Researcher: The target is a bacterial protein containing a rubrerythrin diiron-binding domain, and the sequence here may be just one domain of it.

Target sequence: MQVFTANDIVEVAVRIEENGITFYNFAEKIAKTDDAKKLFVQLAEAEAAHKRIFEKLLSQIESYTPPESYAGEYTDYLRNYVDNNLIFTKEVMDKQLSKVTDTIGAFEFAMQRELDSVLYYHEIKNLVPAAQHETIEKIINEERKHYAMLVGMKKKYTC

Starting minibinder: GAEELRRLIRELERMIRELAEAAKGDPAEAYPLARRRYVQAFRKVYYLKRKYGKNPGYAGLFARLKAHLKQMFRMVKQAPKNLLDKEAAAQ

This is the structural model for those sequences.
């Protein structure tokens, strides 16, 4: 059985942030108003900062095999998130982006991205060394804030 | 064989009904239950996929299991989404 390490987990986080930067740059280009464009630029910059944090974590983590609560159960759950989550592949990203044609659609896709990130980072927090937990929790809280900002901006466009 | 797969399908259907009932209640309780059931279901399906997955005669049964796993994963995401929506509305 292939051992699922903290390095593998953090590499996925780097990829999630990379895909986020790509999405927010795309969303900025299709947005119709200056305030939506400014928000997407801000969010792209935030994703870039998170990517750098995860890249630093990756360079600092020696091979670490997280403890399992049940025999392989949690690892299988995360493997499903990584291996079968179509949001994280180029083909699925390109297909999903082709459906995002306006500012409202961009907000809705962004909100789903932020939710998926919050869920993934929450699931993996306890699978990395304890020294990294506060950093990951800070990122989770920032993603929750991003979700709220997107909800607020979308509401402005639907009123 | 086929009977093992059919038993697991029925078990996943029971889990889905359990999660649907839990979703009517407190999201803070519904999410941990949904997550736990999904992880259990995923592991059981994966085990049988290793055991029987190369037999094309079972493709239809695996398709049913996959559909149930997809439904369960959507249920896992619903409670956190409801909580984030409530947090956003309070801002």
């Amino acid at each position: 059985m292939q051992v699922f390490t903290a390095n593998d987990i953090v590499e996925v986080a780097v990829r999630i942030e990379e895909n986020g930067i790509t999405f927010y740059n795309f969303a900025e280009k299709i947005a119709k108003t200056d305030d939506a464009k400014k928000l997407f630029v801000q969010l792209a910059e935030a994703e870039a900062a998170h990517k750098r944090i995860f890249e630093k974590l990756l360079s600092q983590i020696e091979s670490y095999t997280p403890p399992e609560s049940y025999a392989g159960e949690y690892t299988d759950y995360l493997r499903n998130y990584v291996d079968n989550n179509l949001i994280f592949t180029k083909e699925v990203m390109d297909k999903q982006l082709s459906k995002v044609t306006d500012t409202i659609g961009a907000f809705e896709f962004a909100m789903q991205r932020e939710l998926d990130s919050v869920l993934y980072y929450h699931e993996i927090k306890n699978l990395v060394p304890a020294a990294q937990h506060e950093t990951i929790e800070k990122i989770i809280n920032e993603e929750r804030k991003h979700y709220a900002m997107l909800v607020g901006m979308k509401k402005k466009y639907t009123c | 064989g086929a009977e093992e797969l059919r038993r697991l399908i029925r078990e996943l259907e029971r889990m889905i009904r359990e999660l649907a009932e839990a979703a009517k209640g407190d999201p803070a309780e519904a999410y941990p239950l949904a997550r736990r059931r999904y992880v259990q279901a995923f592991r059981k399906v994966y085990y049988l996929k290793r055991k029987y997955g190369k037999n094309p005669g079972y493709a239809g049964l695996f398709a049913r299991l996959k559909a149930h796993l997809k439904q369960m994963f959507r249920m896992v995401k619903q409670a956190p989404k409801n909580l984030l929506d409530k947090e956003a509305a309070a801002q």

Which site are we discussing?

Modeller: A mostly helical surface of the target, taking in residues from Tyr70 to Tyr81, Gln112 to Glu123 and Arg144 to Val151. Every structure and binding effect we discuss is computed, and nothing is measured. Each candidate is built on the best design so far, the reference, and compared with it. At first that is the starting binder, which has no reliably predicted position on the target.

Researcher: True or false: changing the binder's tyrosine 38 to tryptophan and phenylalanine 73 to leucine alters binding very little.

Modeller: True in the prediction. One substitution enlarges an aromatic side chain in helix 2, and the other removes a ring from helix 3. Neither design has a trustworthy pose, and the reference stays.

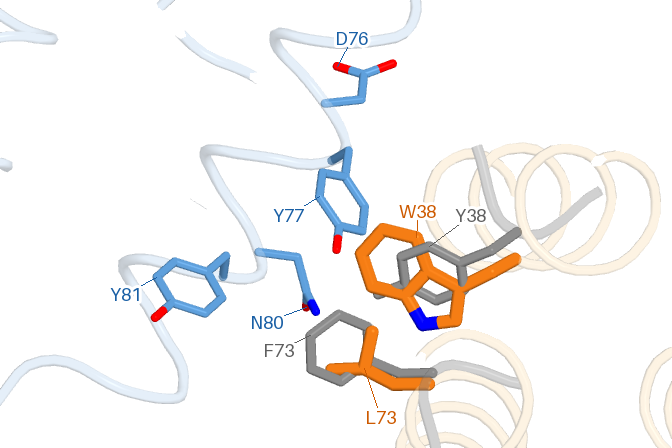
Tyrosine 38 to tryptophan and phenylalanine 73 to leucine, with old side chains gray, new ones orange, and target Asp76, Tyr77, Asn80 and Tyr81 blue. Each close-up shows one of several predicted models, with close polar atoms joined by dashes; the text goes by what most predictions agree on, which may be fewer bonds.

Researcher: Does tyrosine 38 to leucine impair binding?

Modeller: Yes, predicted binding is impaired, so it is dropped. Leucine keeps this helix 2 position hydrophobic but lacks the ring and hydroxyl. An aromatic side chain may be preferred, though there are no dependable contacts to confirm that.

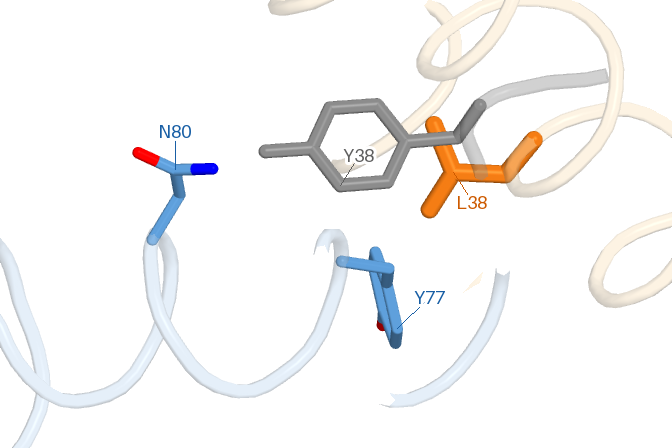
Tyrosine 38 to leucine, with target Tyr77 and Asn80.

Researcher: Are valine 39 to tryptophan and arginine 43 to isoleucine tolerated without loss of affinity?

Modeller: No, computed affinity falls, and the reference stands. Helix 2 gains a bulky ring and loses a positive charge. The binder's placement remains uncertain, and I cannot separate the two effects.

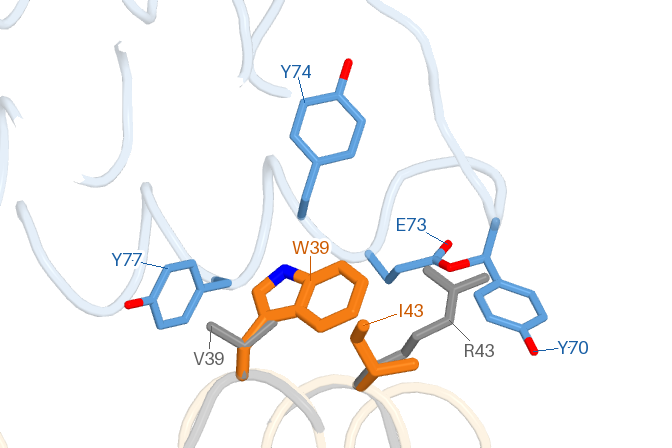
Valine 39 to tryptophan and arginine 43 to isoleucine near target Tyr70, Glu73, Tyr74 and Tyr77, with the old binder laid onto the new pose.

Researcher: Do phenylalanine 73 to valine and glutamate 87 to methionine disrupt association with the target?

Modeller: Yes, modelled association weakens, so neither is kept. Helix 3 loses an aromatic ring and a negative charge, but without a settled pose, contacts offer no explanation.

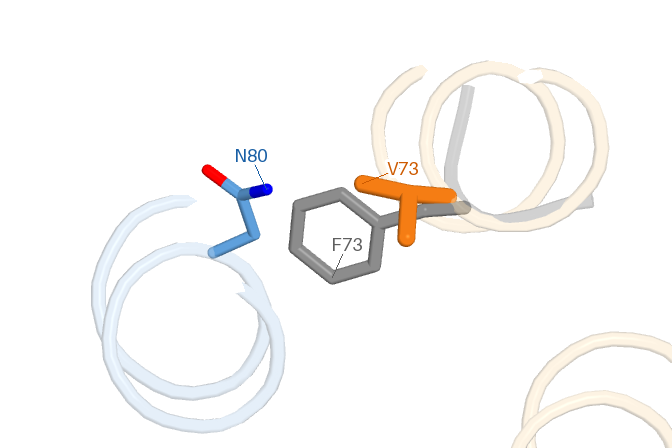
Phenylalanine 73 to valine near target Asn80, with the old binder overlaid on the new pose.

Researcher: True or false: arginine 36 to lysine with alanine 88 to lysine makes little difference.

Modeller: False; predicted binding deteriorates, and the pair is set aside. The first preserves a charge in helix 2, while the second puts a long, charged side chain in place of a methyl group in helix 3. The pose is unresolved, and either could be responsible.

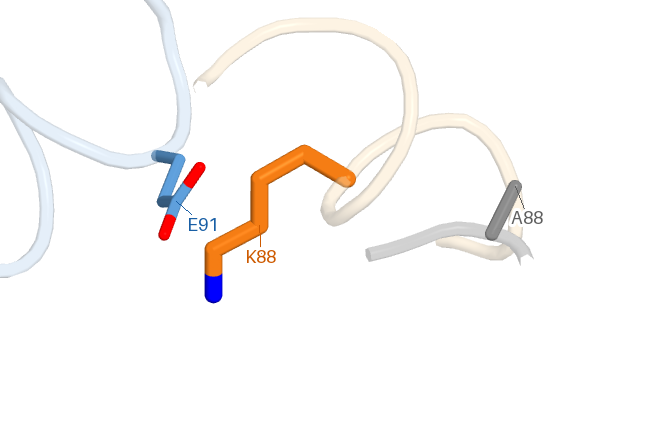
Alanine 88 to lysine near target Glu91, with the old binder superposed on the new pose.

Researcher: Do phenylalanine 73 to leucine and aspartate 85 to tyrosine impair binding?

Modeller: Yes, binding is expected to suffer, so the reference is unchanged. Both lie in helix 3. Leu73 also appears in the roughly neutral candidate, which casts suspicion on Tyr85, but its partner there differs and neither pose is reliable.

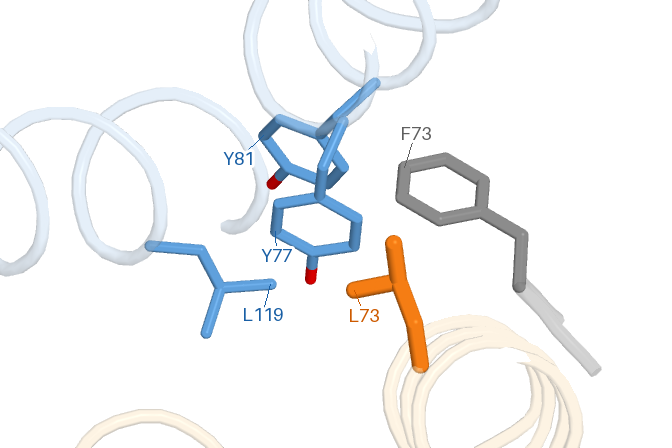
Phenylalanine 73 to leucine, with target Tyr77, Tyr81 and Leu119.

Researcher: Are arginine 43 to tryptophan and valine 76 to threonine tolerated?

Modeller: No, predicted affinity drops, and both are discarded. Helix 2 trades a charge for a large ring, and helix 3 gains a hydroxyl with little change in size. There is no well-defined interface to interpret.

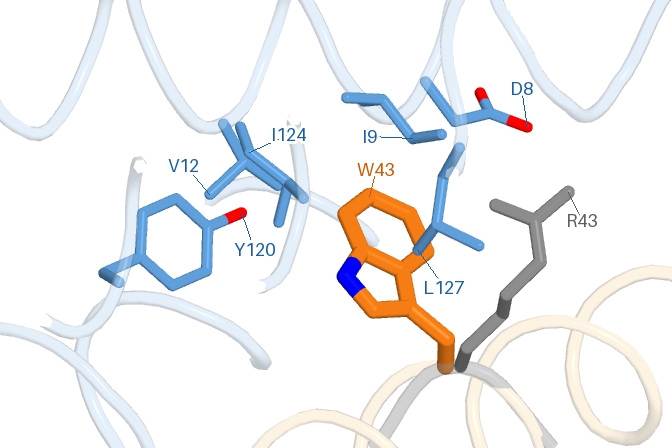
Arginine 43 to tryptophan near target Asp8, Ile9, Val12, Tyr120, Ile124 and Leu127, with the old binder laid onto the new pose.

Researcher: Do leucine 84 to phenylalanine and aspartate 85 to glycine disrupt association?

Modeller: Yes, computed association is weaker, and the reference holds. They put a larger hydrophobic side chain beside a flexible glycine late in helix 3. Where this candidate sits is too uncertain to say which matters.

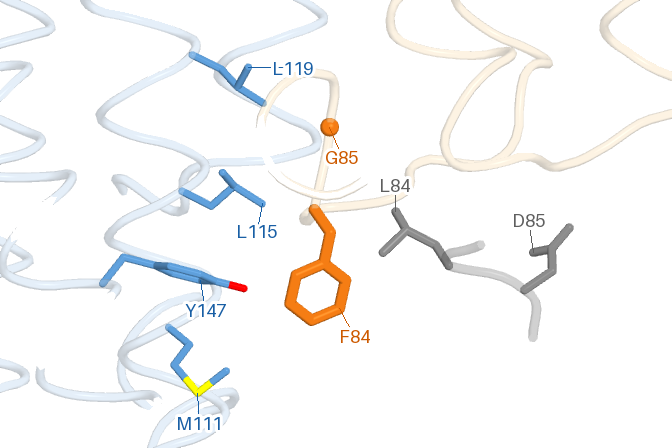
Leucine 84 to phenylalanine and aspartate 85 to glycine near target Met111, Leu115, Leu119 and Tyr147, with the old binder overlaid on the new pose.

Researcher: True or false: lysine 77 to leucine changes binding very little.

Modeller: False; modelled binding deteriorates, so the binder keeps Lys77. A positive charge at this point in helix 3 may be useful against a site with several acidic residues, although no credible pose shows a partner for it here.

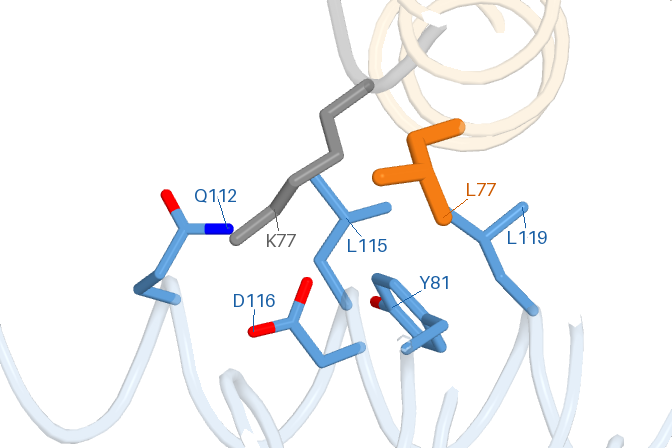
Lysine 77 to leucine, with target Tyr81, Gln112, Leu115, Asp116 and Leu119.

Researcher: Does aspartate 85 to glycine impair binding on its own?

Modeller: Yes, predicted binding is poorer, and Asp85 stays. Glycine removes the carboxylate and tends to loosen a helix. With the pose still in doubt, contacts cannot distinguish those explanations.

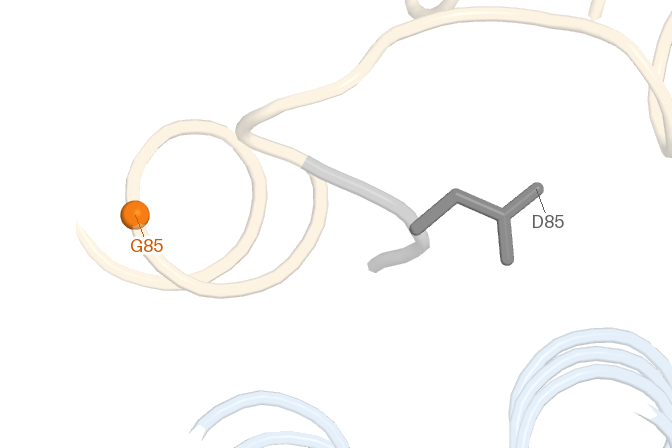
Aspartate 85 to glycine, with the old binder laid onto the new pose and no target residue close enough to draw.

Researcher: Are tyrosine 31 to phenylalanine and valine 39 to alanine tolerated without loss of affinity?

Modeller: Yes, and predicted affinity even improves greatly. This candidate becomes the reference, and both substitutions carry forward. The binder now has a well-defined pose, in which helix 2 rests Phe31 against target Leu119 and His122, and Ala39 against target Tyr77. Losing the hydroxyl plausibly suits the nonpolar leucine, while the small, helix-friendly alanine may let the binder approach the tyrosine more closely. That would fit the poorer candidate containing Trp39, but neither substitution is seen alone, so neither gets sole credit.

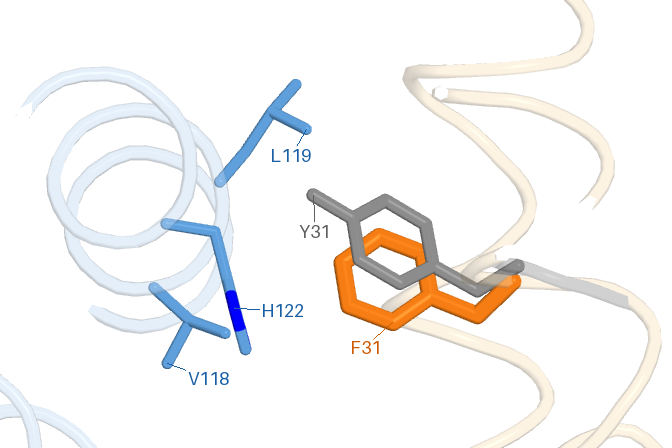
Tyrosine 31 to phenylalanine near target Val118, Leu119 and His122, with the old binder superposed on the new pose.

Researcher: Does aspartate 85 to leucine disrupt the new reference's association with the target?

Modeller: Yes, modelled association is severely disrupted, and the candidate is rejected. In the reference, Asp85 in helix 3 lies against target Tyr147 and hydrogen bonds to it. Leucine's side chain cannot make that bond, and the binder no longer has a dependable pose. Candidates with glycine or tyrosine here also fare worse, which suggests that the short carboxylate matters.

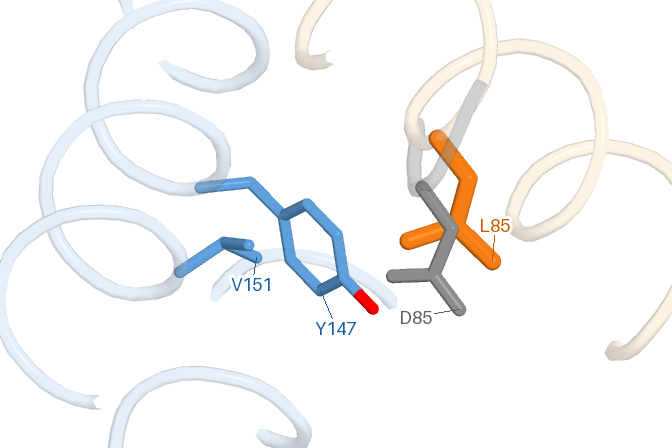
Aspartate 85 to leucine, with target Tyr147 and Val151.

Researcher: True or false: proline 80 to leucine changes binding very little.

Modeller: False; predicted binding improves, and Leu80 joins the reference. Proline only grazes target Leu115, whereas leucine reaches across the hydrophobic patch of Leu115, Val118 and Leu119. It also restores a backbone NH, which may steady helix 3.

Other contacts shift too. Binder Phe73 and Lys77 now meet target Leu119, while binder Arg35 leaves that leucine and gains a hydrogen bond to the backbone of target His122. Binder Arg43 loses its packing and salt bridge with target Glu73, a cost that the gains apparently outweigh.

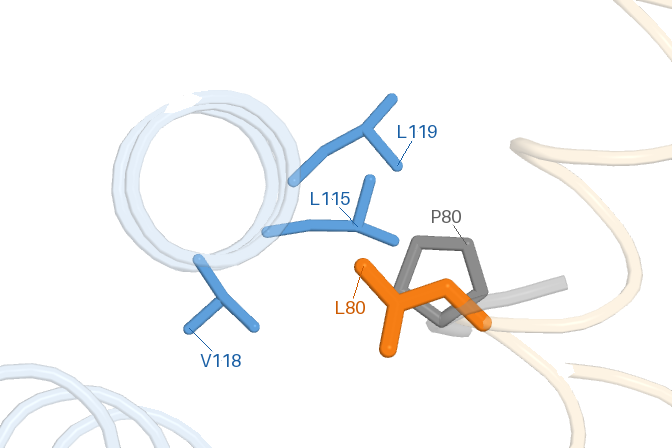
Proline 80 to leucine, with target Leu115, Val118 and Leu119.

Researcher: Does lysine 81 to arginine impair binding?

Modeller: No; computed binding is about the same, and the reference keeps lysine. Either side chain extends from helix 3 to lie against target Leu115. Arginine adds a hydrogen bond to target Gln112, while binder Tyr46 loses contact with target Asp76. An extra hydrogen bond need not bring a net gain.

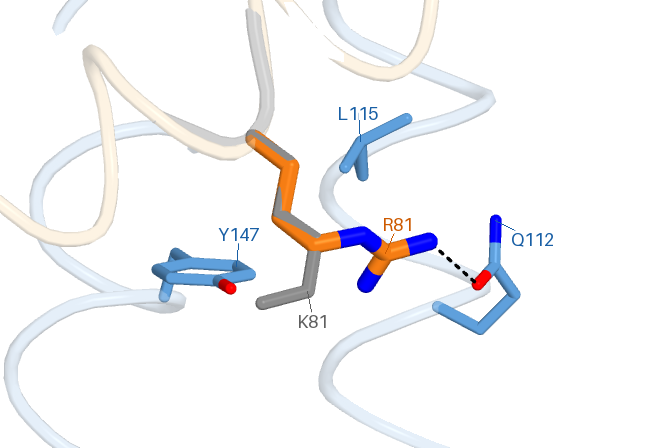
Lysine 81 to arginine, with target Gln112, Leu115 and Tyr147.

Researcher: Is arginine 35 to tryptophan tolerated without loss of affinity?

Modeller: No, predicted affinity falls sharply, so Arg35 stays. From helix 2, the arginine rests on target His122, hydrogen bonds to its backbone and forms a salt bridge with target Glu123. Tryptophan touches and hydrogen bonds to Glu123, but gives up the charge pairing and both histidine contacts.

Binder Phe42, Tyr47 and Val76 pick up contacts elsewhere, yet binder Tyr38, Ala39 and Phe73 lose theirs with target Tyr81, Tyr77 and Asn80, respectively. I infer that the rigid, neutral ring both suits this acidic spot less well and unsettles the wider fit.

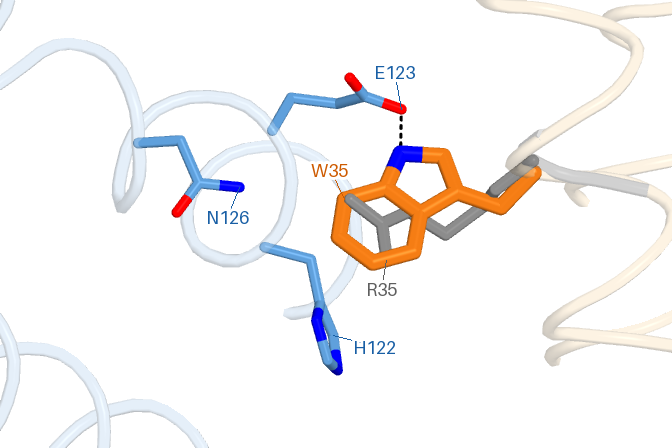
Arginine 35 to tryptophan, with target His122, Glu123 and Asn126.

Researcher: Does lysine 81 to glutamine disrupt association?

Modeller: No, modelled association is essentially unaffected, and the reference is unchanged. Glutamine lies against target Leu115 as lysine does. Since lysine, arginine and glutamine behave alike, the positive charge seems dispensable here, and their shared stretch of methylene groups may be enough.

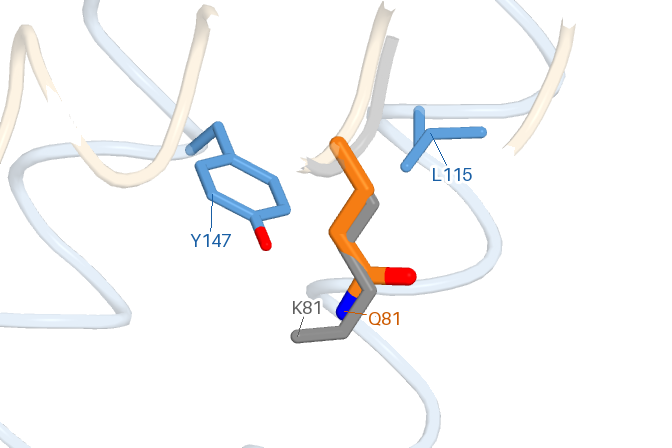
Lysine 81 to glutamine, with target Leu115 and Tyr147.

Researcher: True or false: valine 76 to tryptophan makes little difference to binding.

Modeller: False; predicted binding deteriorates greatly, and valine is retained. Val76, in helix 3, only brushes target Leu119, while tryptophan reaches target Tyr81, Leu119 and Glu123. Binder Arg43 also regains its salt bridge with target Glu73, and binder Lys77 meets target Leu115.

However, helix 2 loses the contacts of Phe31, Tyr38 and Ala39 with target Leu119, Tyr81 and Tyr77, respectively. The large ring probably acts as a wedge, taking up surface that the neighbouring helix otherwise uses.

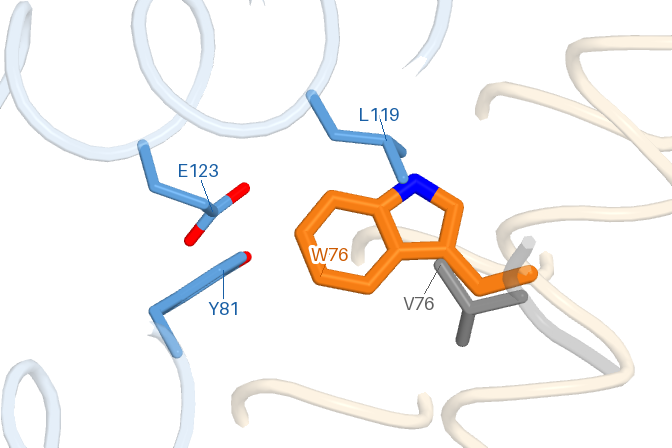
Valine 76 to tryptophan, with target Tyr81, Leu119 and Glu123.

Researcher: Do arginine 50 to valine and lysine 77 to tryptophan impair binding?

Modeller: Yes, binding is expected to be much weaker, so neither is adopted. In helix 2, Val50 still touches target Tyr70 as the arginine does. In helix 3, Lys77 forms a salt bridge with target Asp116 and lies along Leu119; tryptophan instead offers a hydrogen bond to Asp116 and contact with Leu115. Binder Phe73 also parts from target Asn80. The lost charge pair is a likely contributor, given the setback with leucine at 77, but Val50 may share the blame.

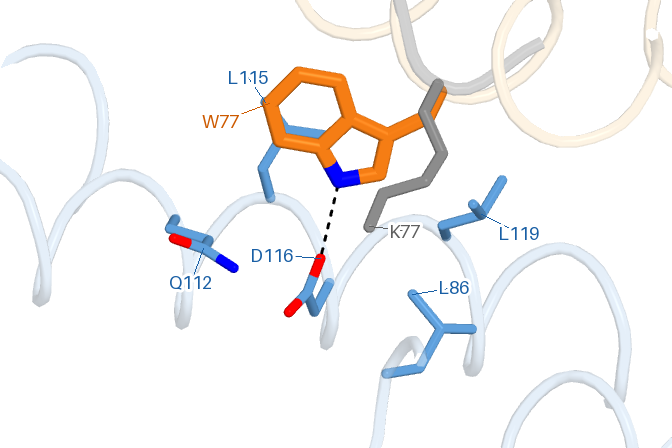
Lysine 77 to tryptophan, with target Leu86, Gln112, Leu115, Asp116 and Leu119.

Researcher: Which design comes out best overall?

Modeller: The one combining tyrosine 31 to phenylalanine, valine 39 to alanine and proline 80 to leucine. Its predicted binding is far better than the starting binder's, and its interface is modelled with confidence.

Final sequence: GAEELRRLIRELERMIRELAEAAKGDPAEAFPLARRRYAQAFRKVYYLKRKYGKNPGYAGLFARLKAHLKQMFRMVKQALKNLLDKEAAAQ

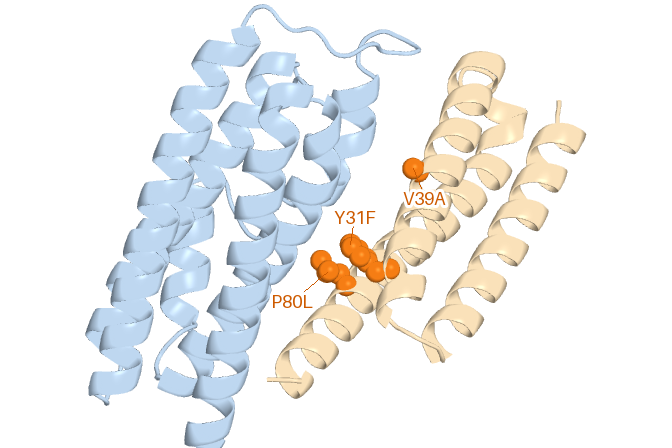
The whole final complex, with the target pale blue, the binder pale orange, and the side chains that differ from the start as orange spheres.

Researcher: What does this target want from a binder?

Modeller: The predictions favor two helices with closely fitted nonpolar side chains, supported by a few specific polar contacts. The target's patch of Leu115, Val118 and Leu119 takes hydrophobic partners, supplied by binder Phe31, Phe73, Leu80 and Leu84. Around target Tyr77, the preferred arrangement has aromatic binder Tyr38 and Phe42 beside a small Ala39, with Tyr38 also touching target Tyr81 and hydrogen bonding to Asn80.

The favored polar side chains are binder Arg35 for target His122 and Glu123, binder Lys77 for target Asp116, and binder Asp85 for target Tyr147. Binder position 81 is more permissive, accepting lysine, arginine or glutamine. Toward the edges, binder Tyr46 and Arg50 meet target Asp76 and Tyr70, binder Glu87 pairs with target Arg144, and binder Ala88 sits against target Ala148 and Val151, though no candidate isolates their contributions.

The predictions argue against replacing the charges at binder positions 35, 77 and 85 with hydrophobic side chains, and against leucine at 38. They also favor keeping 76, and probably 39, small. Added bulk appears to help where it fills available space, as leucine does at 80, and to hurt where it displaces the packing of its neighbours.